Engineer: Which surface of the target, glycine cleavage system H protein, does this minibinder cover? Here are the sequences.

Target: MSLPTDRKYTESHEWVQAEGDVFVVGITDNAQEQLGDLVFVGDVKVGATLKAGETAGVVESVKAASDIYAPVDGEIVAFNDELEANPSLINESAYTAWIFKIKPANAADLDKLLDAAGYQAVAG

Starting binder: VRPREDYPYGLPPGFPEARRKAAVERIRERQRELFAAKIPNAEEELRRFRREVLRKAIEEARQ

Analyst: The site spans several strands and the loops and helices beside them, mixing hydrophobic side chains with acidic ones. Every structure and outcome here is a prediction, with no measurement behind it. The starting binder, our first running best, has no reliable placement on the target.

Engineer: What does R4I/L11V do in the binder's N-terminal loop?

Analyst: It ranks lower. Both replacements introduce beta-branched hydrophobic residues, and one removes a positive charge. Neither design docks convincingly, so contacts cannot explain the difference.

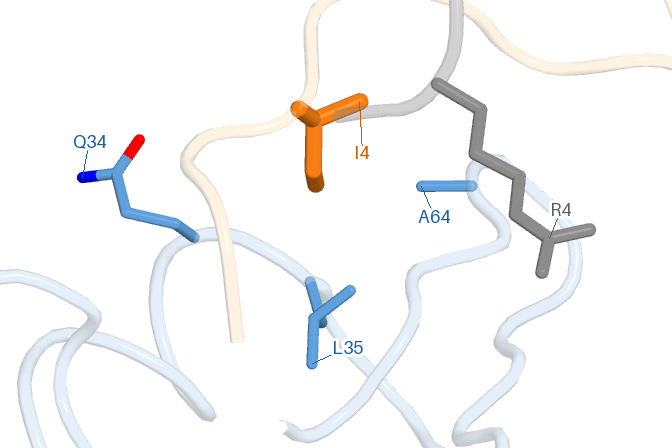
R4I near target Q34, L35 and A64, with the old binder laid onto the new pose, the old side chain gray, the new one orange and target residues blue. In every panel, a dashed line is a polar contact in that particular model; only those that persist from model to model count as bonds in the text.

Engineer: And Y7R, in the same loop?

Analyst: Predicted binding is about unchanged. Trading an aromatic ring for a positive charge leaves the placement uncertain, and the starting design remains the running best.

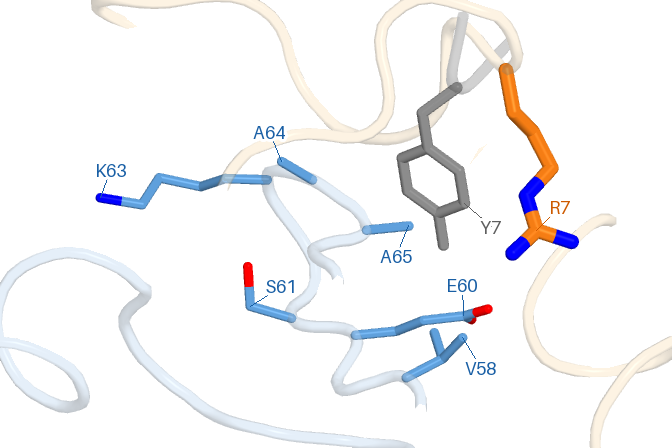
Y7R with target V58, E60, S61 and K63 to A65.

Engineer: What about R4K?

Analyst: It is predicted to improve binding and becomes the running best. The binder now takes a defined position, with its K4 backbone hydrogen-bonded to the backbone of target A65. Lysine keeps the charge with a smaller end group, which may fit more easily, although a backbone bond alone does not explain the preference.

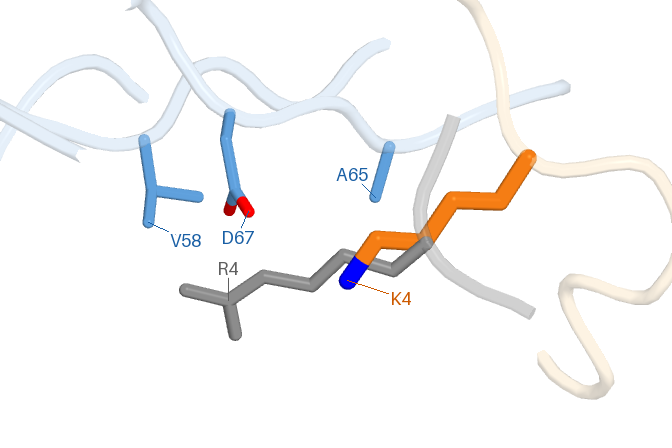
R4K with target V58, A65 and D67.

Engineer: How does Q31N fare in the binder's first helix?

Analyst: That design is predicted to bind worse. Binder Q31 hydrogen-bonds to the backbone of target E84 and rests against A85 and P87. Asparagine keeps the E84 and A85 contacts and adds a bond to the target's V39 backbone, but loses P87. The shorter side chain may give up useful packing.

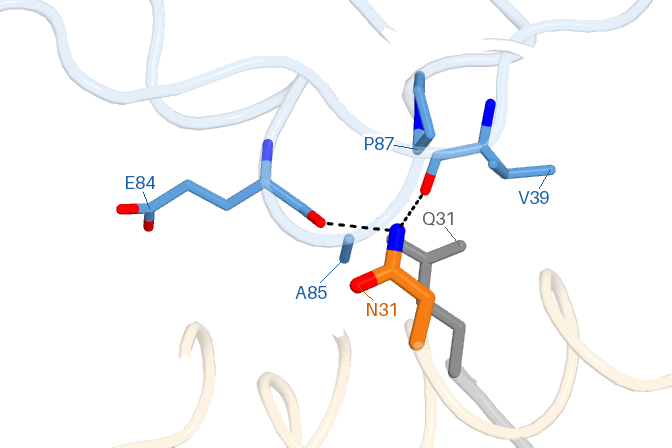
Q31N with target V39, E84, A85 and P87.

Engineer: What happens with V1K, at the binder's N-terminus?

Analyst: It ranks far lower. Binder V1 uses its backbone to hydrogen-bond with target S12 and E14, and nestles against target I27, A31 and I68. With lysine, the binder has no dependable placement. A long, charged side chain probably suits that hydrophobic patch poorly.

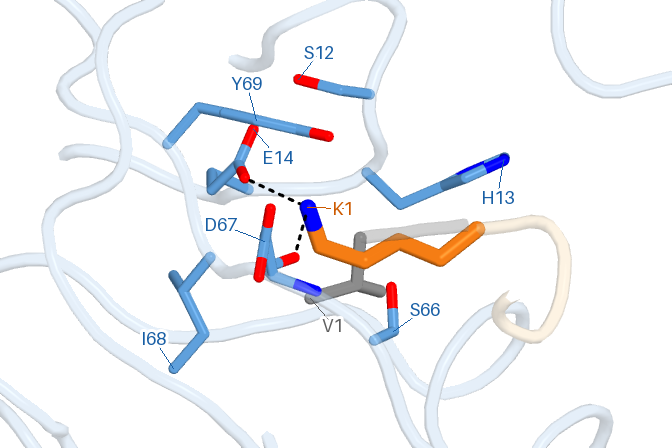
V1K with target S12 to E14 and S66 to Y69.

Engineer: And V1L?

Analyst: It is predicted to diminish binding, though less severely. Leucine keeps the bond to target S12 and contact with A31, but exchanges E14, I27 and I68 for L35 and S66. Gains elsewhere, including a salt bridge from binder R47 to target D43, do not make up the difference. Valine stays, and its compact shape may matter along with its hydrophobicity.

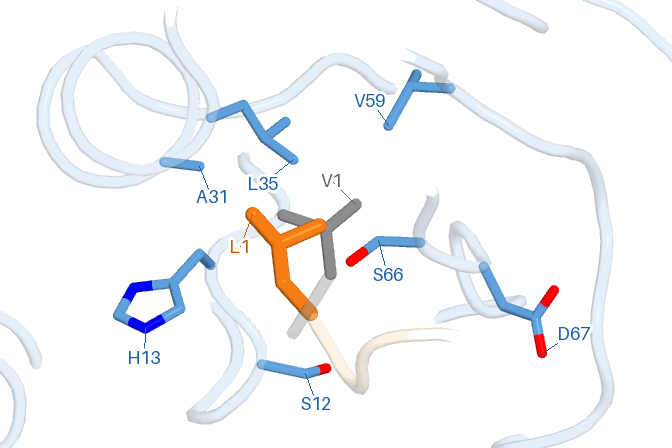
V1L with target residues including S12, A31, L35 and S66.

Engineer: What comes of V1S/K4W/F35Q/E43Q?

Analyst: The combination is computed to be highly unfavorable, and the docking becomes uncertain. Besides altering the loop contacts at positions 1 and 4, it replaces binder F35, which lies against target E84 and A85, and binder E43, which meets target F40 from the second helix. No single replacement can be blamed.

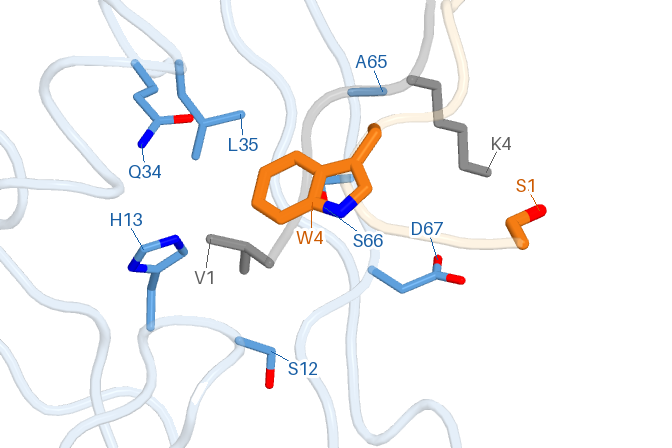
V1S and K4W, laid onto the earlier design's pose, with target residues including S12, L35, A65 and D67.

Engineer: How about K4G/Y7R/I27N/R28G?

Analyst: It is predicted to impair binding greatly. In the running best, binder Y7 hydrogen-bonds to target E60 and lies along K63 to A65. In the first helix, binder I27 meets target V39, while binder R28 bonds to target N91 and the L38 backbone. The new design has no trustworthy pose. Lost side chains and the flexibility of glycine could both contribute.

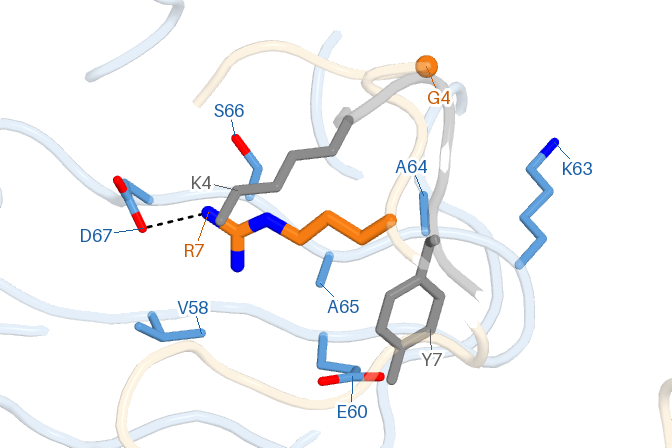
Y7R and K4G with target V58, E60 and K63 to D67.

Engineer: What does L11F do by itself?

Analyst: That design is predicted to bind far worse. Binder L11 sits against target V62, and their backbones share a hydrogen bond. With phenylalanine, the binder cannot be placed reliably. The rigid ring may be too bulky to let the two loops pair.

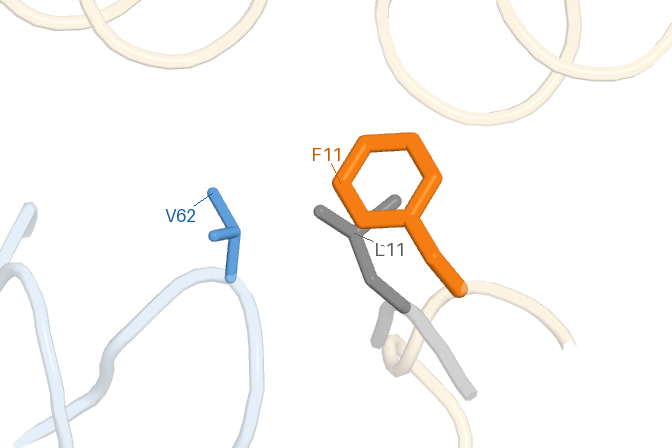
L11F with target V62.

Engineer: And R2K/A23I/Q31N/E43K?

Analyst: Together they are predicted to boost binding, and all are carried forward. Binder position 2 trades a backbone hydrogen bond to target S66 for packing against Y69. Binder I23 grazes target V62, where alanine had no consistent contact. Binder N31 bonds to the target's V39 backbone instead of E84's, and binder K43 still meets target F40. Elsewhere, binder R47 gains a salt bridge to target D43.

Reversing the charge at position 43 may suit this acidic surface, but its effect is not isolated. Q31N ranks lower alone, so it may either depend on its companions or be outweighed by them.

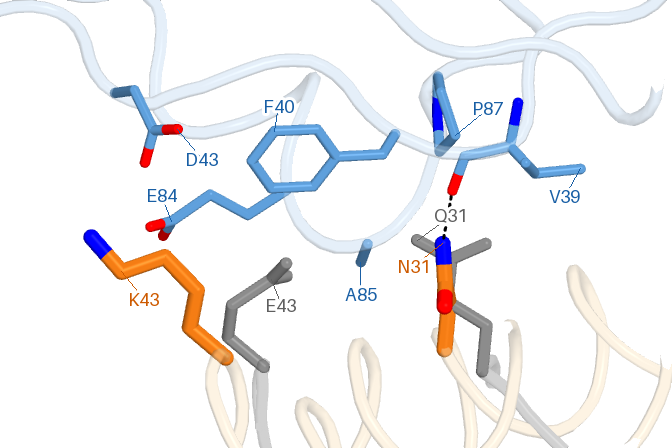
Q31N and E43K with target V39, F40, D43, E84, A85 and P87.

Engineer: What about L46A, in the second helix?

Analyst: It ranks higher and is the new running best. Neither residue contacts the target consistently. Binder N31 shifts its hydrogen bond from the backbone of target V39 to that of E84, and binder Y7 loses target K63. A smaller side chain might let the helices settle differently, but the contacts offer no clear explanation.

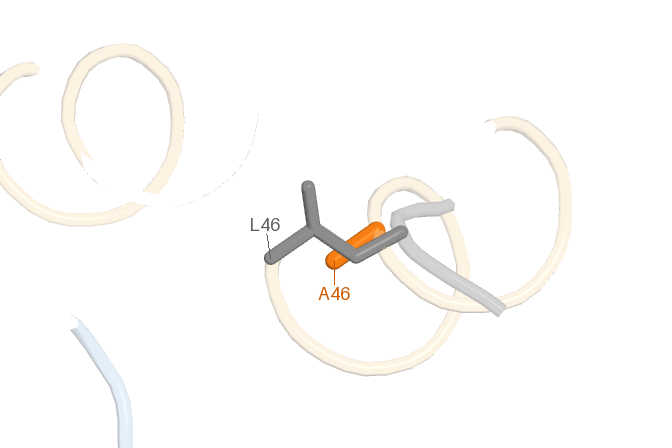
L46A, with no target residue close enough to be drawn.

Engineer: And next door, R47W?

Analyst: This replacement is computed to be unfavorable. In the running best, binder R47 no longer holds a persistent target contact, and tryptophan makes none either. Binder R50 loses its packing against target V39, and the shifts just described at N31 and Y7 reverse. The cost may be indirect, or reflect less positive charge near an acidic surface.

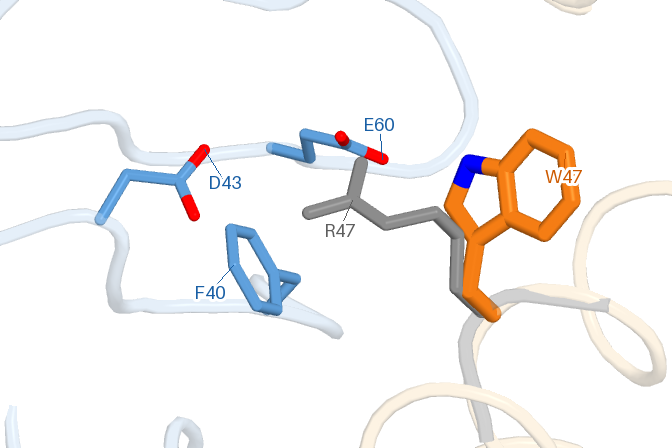
R47W with target F40, D43 and E60.

Engineer: How does G10I/F35Y compare?

Analyst: It is predicted to bind better, and both replacements stay. Binder G10 only brushes the target loop from V62 to A64, whereas isoleucine settles against K63 and A64. Binder Y35 keeps phenylalanine's contacts with target E84 and A85. Binder R28 gains contact with target D37, although binder K43 loses a salt bridge to target E84. Added loop packing is a plausible cause, but neither replacement appears alone.

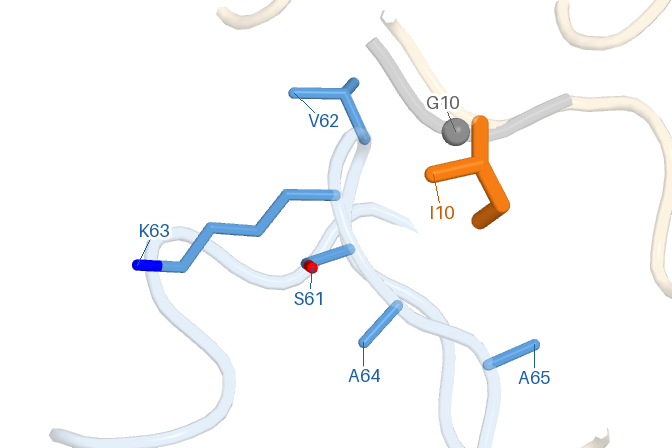
G10I with target S61 to A65.

Engineer: What is the effect of R20L, in the first helix?

Analyst: It is predicted to impair binding. Binder R20 forms a salt bridge with target D37 and leans on V62, and leucine keeps only the latter. Binder Y7 also loses its hydrogen bond to target E60, bonding to the V62 backbone instead. Arginine is retained, and appears useful for offering both a charge and a hydrocarbon stem.

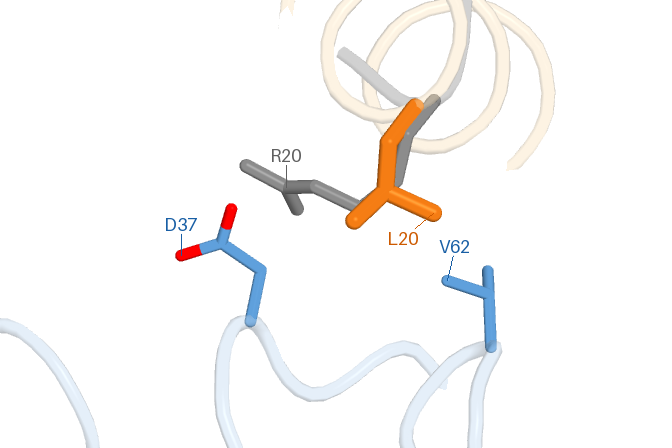
R20L with target D37 and V62.

Engineer: And P3G/K4R/L11Y/R28A?

Analyst: That design ranks far lower, with no credible docking. In the running best, binder P3 only skims the target, but binder K4 lies against target V58 and A65 and forms a salt bridge with D67. The design restores the starting arginine there, puts a ring at position 11 and removes R28's hydrogen-bonding side chain. Earlier designs make each suspect, though their shares cannot be separated.

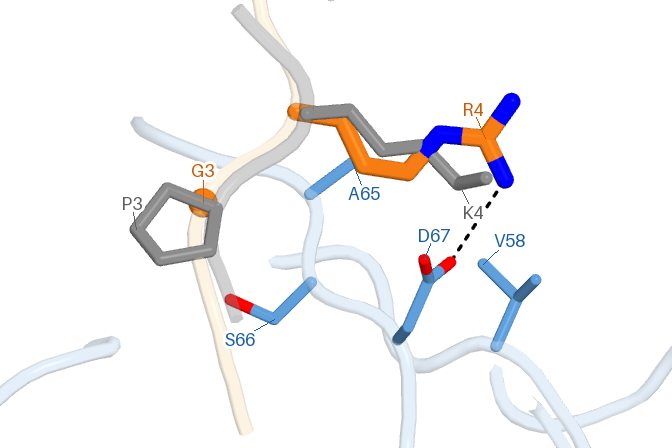
K4R and P3G with target V58, A65, S66 and D67.

Engineer: What does L54K do in the second helix?

Analyst: It is predicted to diminish binding. Binder L54 rests on target V62. Lysine keeps that contact and adds a salt bridge to target E60 and a hydrogen bond to the S61 backbone. However, binder N31 loses its bond to target A85, and binder R50 loses target V39. Those losses, or the cost of stripping water from a charge, may outweigh the new polar contacts.

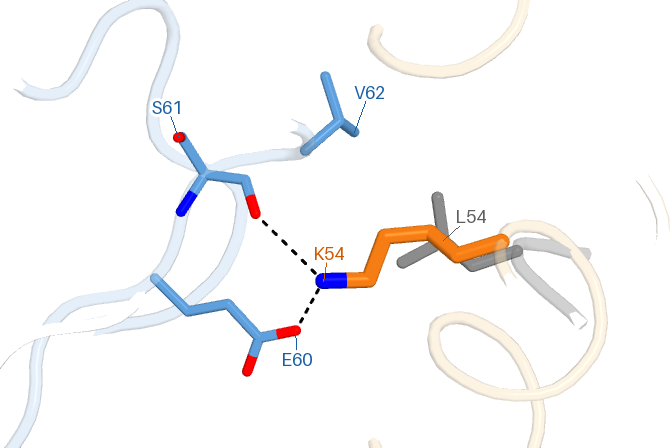
L54K with target E60, S61 and V62.

Engineer: Which design is best overall?

Analyst: The one produced by G10I/F35Y, which carries R2K/R4K/G10I/A23I/Q31N/F35Y/E43K/L46A relative to the start. It ranks far higher than the starting binder, and its interface is predicted with confidence.

Final binder: VKPKEDYPYILPPGFPEARRKAIVERIRERNRELYAAKIPNAKEEARRFRREVLRKAIEEARQ

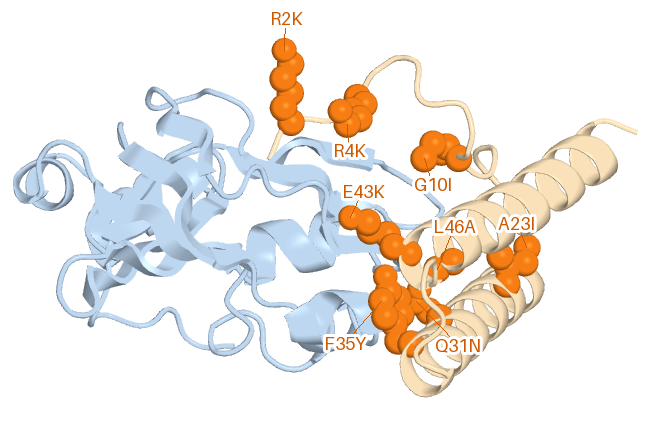
The final complex, with the target pale blue, the binder pale orange and side chains that differ from the start shown as orange spheres.

Engineer: So what does this target want from a binder?

Analyst: The predictions favor a loop that pairs backbone to backbone with the target, through binder V1, K2, K4 and L11 against target S12, D67, A65 and V62, respectively. They prefer compact, hydrophobic valine at position 1, lysine at 4 and leucine at 11. Binder Y7 adds a hydrogen bond to target E60, and binder I10 adds packing.

In the helices, they favor arginines facing acidic residues, with binder R20 at target D37 and binder R50 at target E60. Aliphatic binder residues V24, I27 and L54 cover target V39 and V62. Binder R28 and N31 supply hydrogen bonds to the target's backbone, while an aromatic ring at binder position 35 lies on target E84 and A85.

They argue against lysine or leucine at position 1, an aromatic ring at 11, leucine in place of R20, tryptophan at 47 and lysine at 54. An added polar contact does not ensure better predicted binding, so weigh each replacement by what the rest of the interface keeps.